# Antibody Fv designs against bacterial nitrogen regulatory protein P-II

Target sequence: MKLLVFVLNKEEFLEDVLEAYVEAGVAGATLLDSEGMGRFLAYEVPLFAGFKEFMKGNKPYNKTIISVIKNDDIISRVKTLVDKVVGGLENPGTGIMFTIPVDWATGLVPEDEEV

Starting Fv, numbered sequentially along each chain: VH: EVQLQESGPGLVKPSETLSLTCTVSGFPLEIHAISWVRQPPGKGLEWLGVMITGRFALYNSVFKSRLTISKDNSKNQVSLKLSSVTAADTAVYYCARKDHAVGGFDYWGQGTLVTVSS VL: DIVLTQSPDSLAVSLGERATINCRASESLYLFGSHRLHWFQQKPGQPPKLLIYRASNRASGIPDRFSGSGSRTDFTLTISSLQAEDVAVYYCHQRRLFASTFGGGTKVEIK

Predicted structure:
């Protein structure tokens, strides 16, 4: 059982990423509004205002998606589909995806693997 | 490499059920949503619905009461059933898949004409 | 349901001249910094072909003379210099969370 975390820096992909989560069989997810340090410096600190041009192509806001997932096959499907949606997860400025072991959880929606 | 192909009877009688199959290749069907779109002769495109997972589908509200879409991943097939057909259901029927990178329907079958006639 | 209204229904344009097609949505298609509107070209006897995605991005292999613009509810497809092979019906399309709607289509002909 793992917590899947995806920090999405390019907000324009959010709806397509959520579709990919549904296609992969994710039973539930929580969206968090978030802000990276680079965006904060570029937009909120005048000395770093020139940094905005360097960040061209990256959005100033990001979304963090968290999901507790029991079945590792669902995690693999999410990675595959989200990689396609964003044009490569390893591309600079896209975001990060990782998992953390979960010892205990309650309130989970049953995973439906209707493939 | 990605291919979709519609198949089924070209002629269906009024009040009966129209039944079509979309056969896919070049991608894993189990993790791709397949939409059905139709086009009556000389008219525009109408989205009918989408099969997202093997048990989860969304339907255009106009057709919801008559429409069933199902998926068989082992056969690489998505099926369409439209009950109680009339002459207004005469159309070319397409299956289509989005490209995940662009979000639009970049993959279409060639379409199959279904005529509803006595 | 989101309704897409295209205008005009048909358009006759001289070769090399500009063709302009409009699409209006019944509600905003702007979501999370993206416009969820696409454009398709359809020639007789063929399936639709994706031209423009997310309002302004050309699909792979689409000539530079095709461009999309607009925001929220009002969108435009422009063919800057009409060619003979551009004779077709053009559809706007929206897709949100799997559900889709198409506009009524605009037929483009050579004047």
């Amino acid at each position: 059982m793992k917590l899947l975390v995806f920090v999405l820096n390019k907000e324009e992909f959010l709806e397509d990423v959520l579709e990919a989560y549904v296609e992969a069989g994710v039973a539930g997810a929580t969206l968090l509004d978030s802000e990276g340090m680079g965006r904060f410096l570029a937009y909120e600190v005048p000395l770093f205002a020139g940094f905005k041009e360097f960040m061209k192509g990256n959005k100033p806001y990001n979304k963090t998606i968290i999901s507790v997932i029991k079945n590792d096959d669902i995690i693999s499907r999410v990675k595959t589909l989200v990689d396609k949606v964003v044009g490569g997860l390893e591309n600079p400025g896209t975001g990060i995806m990782f998992t953390i072991p979960v010892d205990w959880a309650t309130g989970l929606v049953p995973e439906d693997e209707e493939v | 490499e990605v291919q979709l192909q519609e198949s089924g009877p070209g002629l269906v009688k009024p009040s009966e059920t129209l039944s079509l199959t979309c056969t896919v290749s070049g991608f894993p069907l189990e993790i791709h949503a397949i939409s059905w779109v139709r086009q009556p002769p000389g008219k525009g495109l109408e989205w009918l619905g989408v099969m997202i997972t093997g048990r989860f589908a969304l339907y255009n509200s106009v057709f919801k009461s008559r429409l069933t879409i199902s998926k068989d991943n082992s056969k690489n097939q998505v099926s369409l059933k439209l009950s109680s057909v009339t002459a207004a259901d005469t159309a070319v029927y397409y299956c289509a898949r989005k490209d995940h990178a662009v979000g639009g329907f970049d993959y279409w079958g060639q379409g199959t004409l279904v005529t509803v006639s006595s | 349901d989101i309704v897409l209204t295209q205008s005009p229904d048909s358009l006759a344009v001289s070769l090399g001249e500009r063709a302009t097609i409009n699409c209006r949505a019944s509600e905003s298609l702007y979501l999370f910094g993206s416009h969820r509107l696409h454009w398709f070209q359809q020639k007789p006897g063929q399936p639709p072909k994706l031209l423009i995605y997310r309002a302004s991005n050309r699909a792979s292999g689409i000539p530079d003379r095709f461009s999309g613009s607009g925001s929220r509810t009002d969108f435009t497809l422009t063919i800057s210099s009409l060619q003979a092979e551009d004779v077709a019906v053009y559809y706007c399309h929206q897709r949100r969370l799997f559900a889709s709607t198409f506009g009524g289509g605009t037929k483009v002909e050579i004047k």

Nothing here has been measured: all structures and effects on binding are model predictions.

## Design 1: VH p.Glu30Arg + p.Ile31Asn + p.Gly54Met + p.Arg55Gly

In CDR-H1, VH Glu30 packs against target Val115, and VH Ile31 against target Arg77 and Leu81. In CDR-H2, VH Gly54 grazes target Glu114, with which VH Arg55 forms a salt bridge and a backbone hydrogen bond.

With these replacements, predicted binding drops sharply. No reliable pose emerges, so the cause cannot be traced.

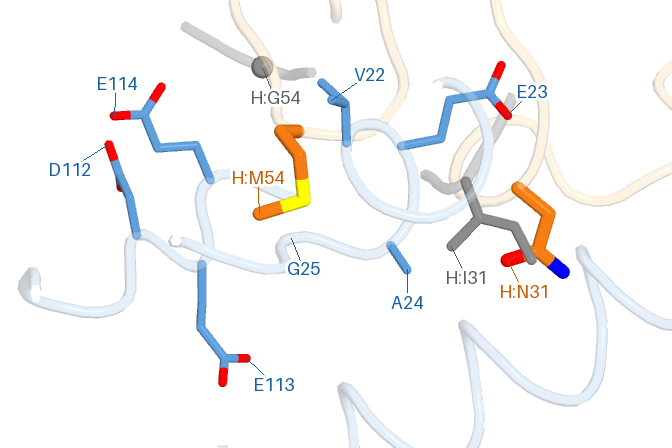
VH p.Gly54Met + p.Ile31Asn overlaid on the parent's pose near target Glu23 and Glu114, with old side chains gray, new ones orange and target residues blue. Each close-up shows one of several predicted models, with close polar atoms joined by dashes; some don't hold up in repeat predictions, and the text doesn't count them.

## Design 2: VH p.Ile31Lys + VL p.Leu31Lys

VH Ile31 rests on target Arg77 and Leu81, and VL Leu31, in CDR-L1, on target Glu15.

This pair leaves the predicted interaction about where it was. VH Lys31 only brushes target Glu23, VL Lys31 only brushes target Glu15, and VH Arg55 loses its salt bridge. Positive charge that finds no firm partner apparently adds little.

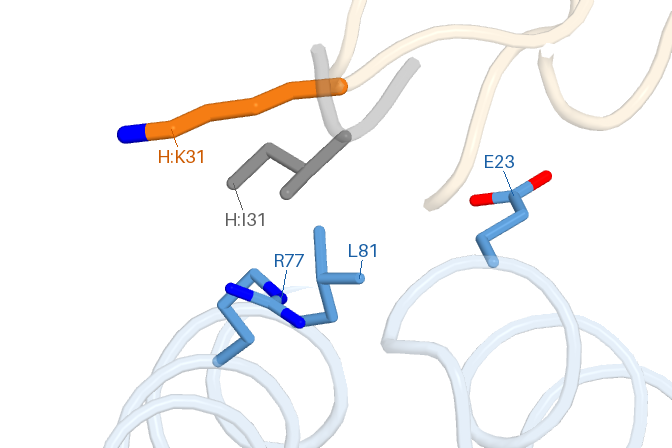
VH p.Ile31Lys with target Glu23, Arg77 and Leu81.

## Design 3: VH p.Arg55Val + VL p.Tyr30Leu + p.Phe32Tyr + p.Arg95Tyr

VH Arg55 pairs with target Glu114, while VL Tyr30 has no lasting contact. VL Phe32 lies against target Leu14 and shares a backbone hydrogen bond with target Glu12. In CDR-L3, VL Arg95 pairs with target Asp16 and Glu19.

In the model, this variant looks like a wash. VH Val55 packs on target Asp112, VL Tyr32 on target Glu11 and Leu14, and VL Leu30 stays unengaged. VL Tyr95 gives up both salt bridges, but VL Arg36 gains one to target Glu19, which may compensate.

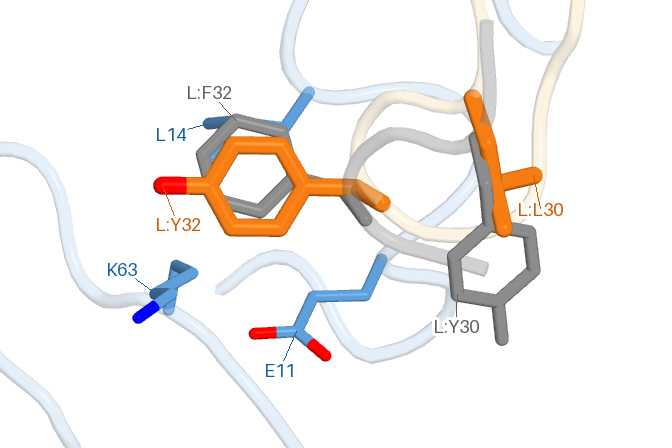
VL p.Phe32Tyr + p.Tyr30Leu with target Glu11, Leu14 and Lys63.

## Design 4: VH p.Gly54Ala + p.Ala101Lys + VL p.Arg54Ser + p.Phe98Thr

VH Gly54 skims target Glu114, and VH Ala101 skims target Lys84 and Val85. VL Arg54 forms a salt bridge with target Asp16. VL Phe98 covers target Glu19, Val22 and Glu23, with a backbone hydrogen bond to the first.

For predicted binding, the set is strongly detrimental. It yields no dependable pose. Losing an aromatic ring and a salt bridge could contribute, as could placing lysine near target Lys84.

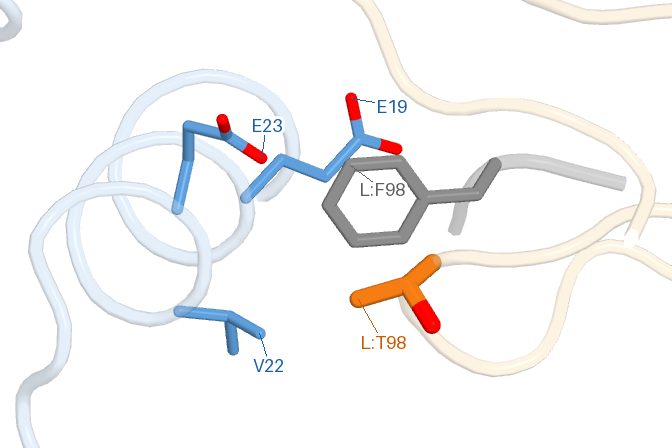
VL p.Phe98Thr with target Glu19, Val22 and Glu23.

## Design 5: VH p.Phe56Ile + p.Gly103Asp + VL p.Phe32Tyr + p.Phe98Leu

VH Phe56 and VL Phe98 both lean on target Val22. VH Gly103 lightly touches target Asp16, and VL Phe32 meets target Glu12 and Leu14.

This binder is predicted to fall far short of the parent sequence. The model cannot place it confidently. Repulsion between VH Asp103 and target Asp16 is one possible cause, and the missing ring at VL 98 another.

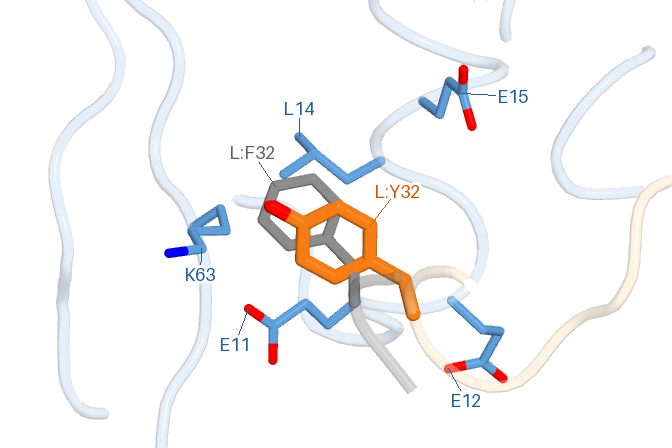
VL p.Phe32Tyr with target Glu11, Glu12, Leu14 and Glu15.

## Design 6: VL p.Leu97Phe

VL Leu97, in CDR-L3, packs on target Glu15 and makes backbone hydrogen bonds to target Glu15 and Glu19.

With phenylalanine in place, the binder is expected to bind better, and it becomes the parent sequence. VL Phe97 keeps those contacts and also reaches target Leu18. The larger ring probably buries more hydrophobic surface on the helix.

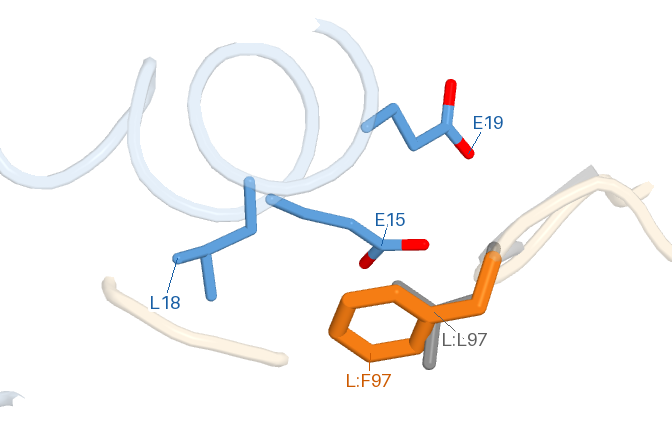
VL p.Leu97Phe with target Glu15, Leu18 and Glu19.

## Design 7: VH p.Ile52Leu + VL p.Ser34His

VH Ile52 sits against target Glu23, and VL Ser34 against target Glu12.

Make these replacements and predicted binding stays put, so neither is kept. VL His34 preserves its contact, while VH Leu52 only grazes target Val22 and Glu23. VH Thr53 gains hydrogen bonds to target Glu23 but loses one to target Asp112, and VH Ile31 loses its packing. The changes seem to cancel.

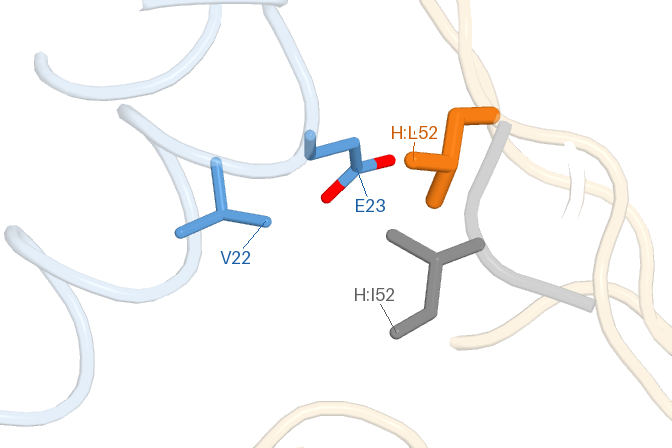
VH p.Ile52Leu with target Val22 and Glu23.

## Design 8: VH p.His32Tyr + VL p.Arg96His

VH His32 makes only glancing contact with target Leu81 and Lys84, as does VL Arg96 with target Glu15 and Glu19.

The pair strengthens the modelled interaction, and both replacements join the parent sequence. VH Tyr32 hydrogen-bonds to target Lys84, and VL His96 to target Glu15. VH Lys98 also packs against target Glu19 and Glu23. Turning loose contacts into directed ones probably helps, though the credit cannot be divided.

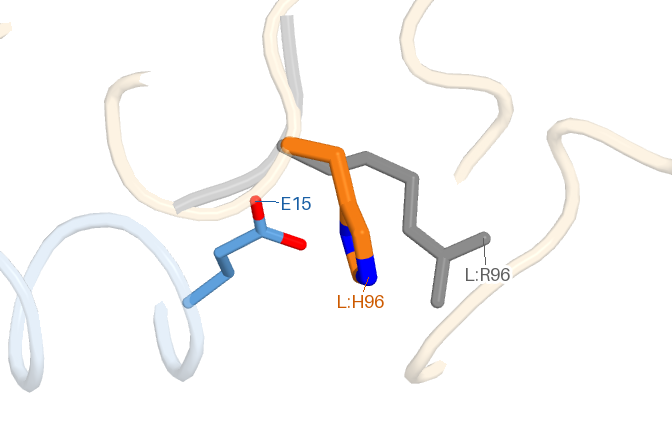
VL p.Arg96His with target Glu15.

## Design 9: VL p.Ser34Gly + p.His96Trp

VL Ser34 packs on target Glu12, and VL His96 hydrogen-bonds to target Glu15.

This variant looks like a step backward in the prediction. VL Gly34 has no stable contact, VL Trp96 rests on target Glu15 without the hydrogen bond, and VH Phe56 leaves target Val22. Bulk may be a poor substitute for the polar bond, but either replacement could be responsible.

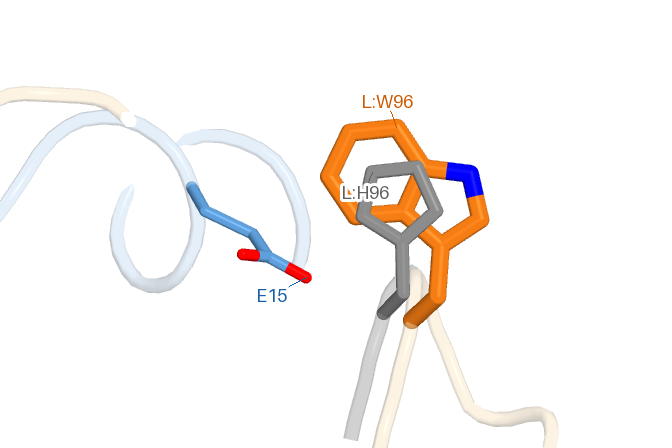
VL p.His96Trp with target Glu15.

## Design 10: VH p.Arg55Asn + VL p.Gly33Leu + p.Arg54Pro + p.Phe98Val

VH Arg55 now pairs with target Asp112, and VL Gly33 has no regular partner. VL Arg54 touches target Phe13 and pairs with target Asp16. VL Phe98 spans target Glu19, Val22 and Glu23.

The combination is highly detrimental to computed binding. VH Asn55 and VL Pro54 disengage, although VL Leu33 reaches target Glu11. VL Val98 loses the backbone hydrogen bond, and both it and VH Phe56 miss target Val22. Uncovering that hydrophobic spot while removing salt bridges may explain the loss.

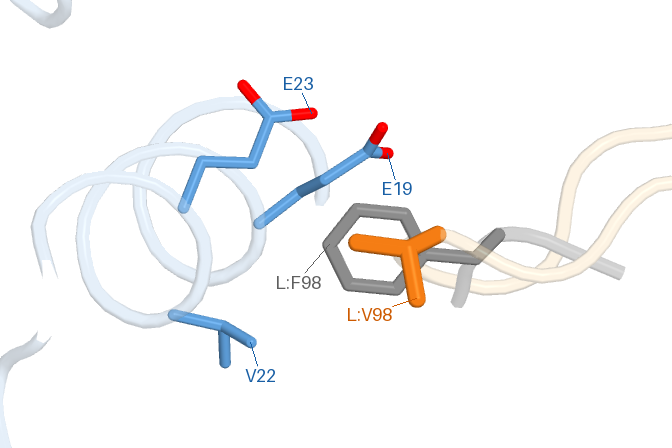
VL p.Phe98Val with target Glu19, Val22 and Glu23.

## Design 11: VH p.Arg55Val + p.Phe56Leu + VL p.Leu31Tyr + p.Phe32Tyr

VH Arg55 pairs with target Asp112, and VH Phe56 packs on target Val22. VL Leu31 brushes target Glu15. VL Phe32 contacts target Glu11, Leu14 and Glu15, with a backbone hydrogen bond to target Glu12.

This binder is predicted to outbind the parent sequence and replaces it. VH Val55 packs on target Asp112, and VL Tyr32 retains target Glu12 and Leu14. VH Leu56 and VL Tyr31 only skim target Val22 and Glu15, respectively. These sparser contacts do not explain the gain.

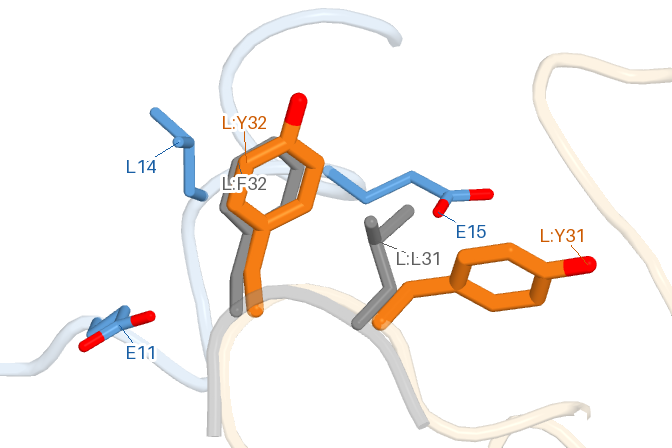
VL p.Phe32Tyr + p.Leu31Tyr with target Glu11, Leu14 and Glu15.

## Design 12: VL p.Ser34Arg + p.Arg95Tyr

VL Ser34 now only grazes target Glu12, while VL Arg95 forms salt bridges with target Asp16 and Glu19.

With both in place, the binder is expected to bind about the same, and neither is kept. VL Arg34 packs on target Glu12 and Phe13 and pairs with target Asp16, which VL Arg54 releases. VL Tyr95 just brushes target Glu19. New packing around target Glu15 may offset the lost salt bridges.

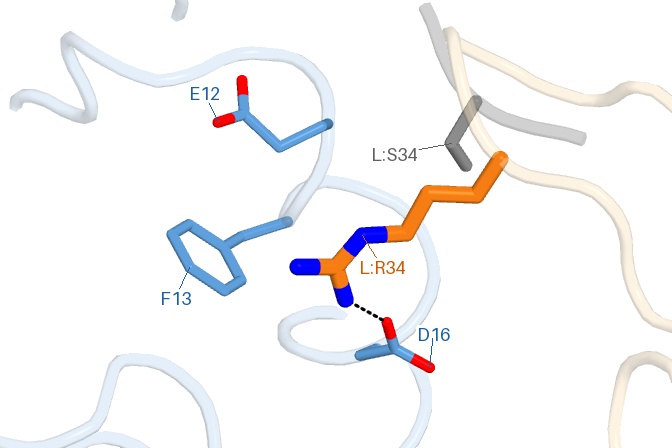
VL p.Ser34Arg with target Glu12, Phe13 and Asp16.

## Design 13: VH p.Gly54Asn + p.Lys98Glu + p.His100Leu + VL p.Phe98Leu

VH Gly54 skims target Glu114 and Val115. In CDR-H3, VH Lys98 pairs with target Glu19 and Glu23, and VH His100 hydrogen-bonds to target Glu23 while touching target Leu81 and Lys84. VL Phe98 covers target Glu19, Val22 and Glu23.

After these replacements, predicted binding falls steeply. No trustworthy pose remains. Reversing a charge beside two glutamates is a plausible cause, but the other replacements cannot be excluded.

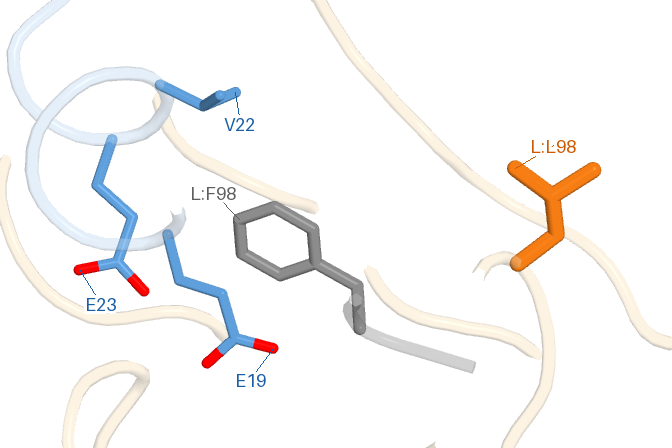
VL p.Phe98Leu overlaid on the parent's pose, with target Glu19, Val22 and Glu23.

## Design 14: VH p.Tyr32Asp + VL p.Tyr31His + p.Tyr32Leu + p.Arg95Gly

VH Tyr32 now only brushes target Lys84, and VL Tyr31 target Glu15. VL Tyr32 holds target Glu12 and Leu14, and VL Arg95 pairs with target Asp16 and Glu19.

The set greatly weakens the modelled interaction. VH Asp32 brings negative charge close to target Glu23, which loses its salt bridge with VH Lys98. VL His31 stays marginal, VL Leu32 packs on target Leu14 and Glu15 without the backbone bond, and VL Gly95 disengages. Repulsion and lost polar contacts probably add up.

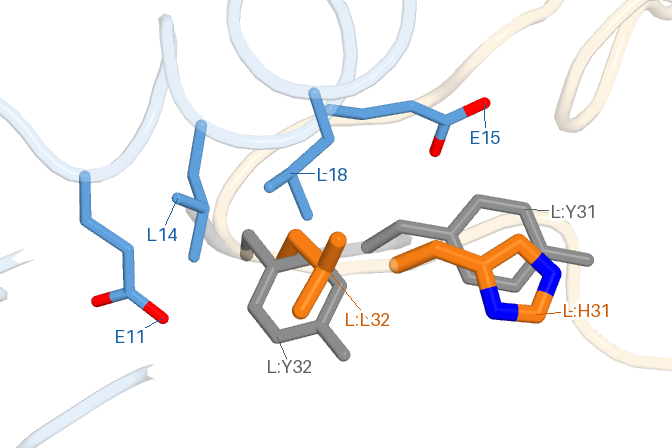
VL p.Tyr32Leu + p.Tyr31His with target Glu11, Leu14, Glu15 and Leu18.

## Design 15: VL p.Ser34Arg

VL Ser34 makes only light contact with target Glu12.

On its own, this replacement looks like a wash in the model and is not kept. VL Arg34 again packs on target Glu12 and Phe13 and takes target Asp16 from VL Arg54, apparently trading one salt bridge for another. Comparison with design 12 suggests that VL p.Arg95Tyr matters little in this background.

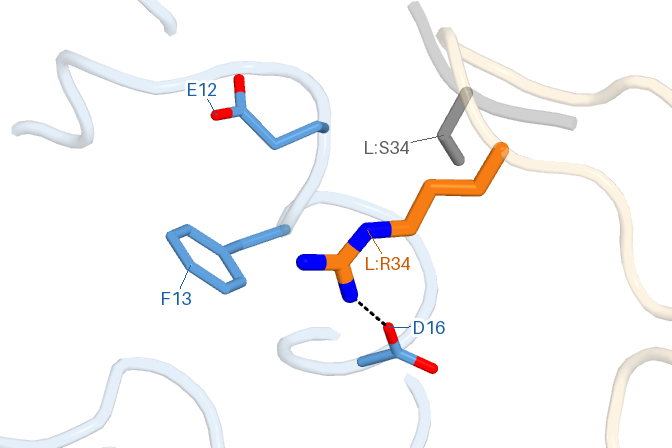
VL p.Ser34Arg with target Glu12, Phe13 and Asp16.

## The resulting binder

The best overall is design 11: VH: EVQLQESGPGLVKPSETLSLTCTVSGFPLEIYAISWVRQPPGKGLEWLGVMITGVLALYNSVFKSRLTISKDNSKNQVSLKLSSVTAADTAVYYCARKDHAVGGFDYWGQGTLVTVSS VL: DIVLTQSPDSLAVSLGERATINCRASESLYYYGSHRLHWFQQKPGQPPKLLIYRASNRASGIPDRFSGSGSRTDFTLTISSLQAEDVAVYYCHQRHFFASTFGGGTKVEIK

It carries VH p.His32Tyr + p.Arg55Val + p.Phe56Leu and VL p.Leu31Tyr + p.Phe32Tyr + p.Arg96His + p.Leu97Phe. It is predicted to bind far better than the starting Fv, with moderate confidence in the interface.

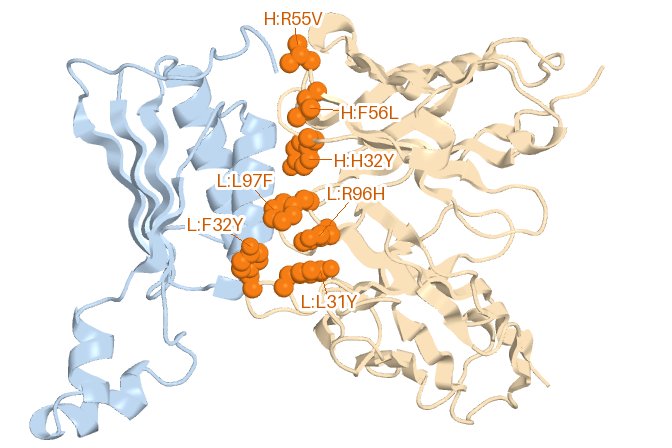
The final complex, with the target pale blue, the binder pale orange and side chains that differ from the start as orange spheres.

## What this target wants

The predictions favor positive and polar side chains along the target's acidic helix. VH Lys98 pairs with target Glu19 and Glu23, and VL Arg36, Arg54 and Arg95 converge on target Asp16. Histidines at VL 96 and VH 100 hydrogen-bond to target Glu15 and Glu23. Additional positive charge brings no clear gain, and VL Arg95 can give way to tyrosine.

They also favor aromatic rings over the helix's hydrophobic residues: VL Tyr32 on target Leu14, VL Phe97 on target Leu18 and VL Phe98 on target Val22. Only VL Phe97 has a benefit shown in isolation. At the edge, VH Ile31 packs on target Arg77 and Leu81, and valine suffices at VH 55 against target Asp112.

The predictions argue against acidic replacements facing the helix, a smaller side chain at VL 98, and replacing VH Gly54 or VL Arg54. Every design with such a change fares far worse in the model, though always with other replacements present.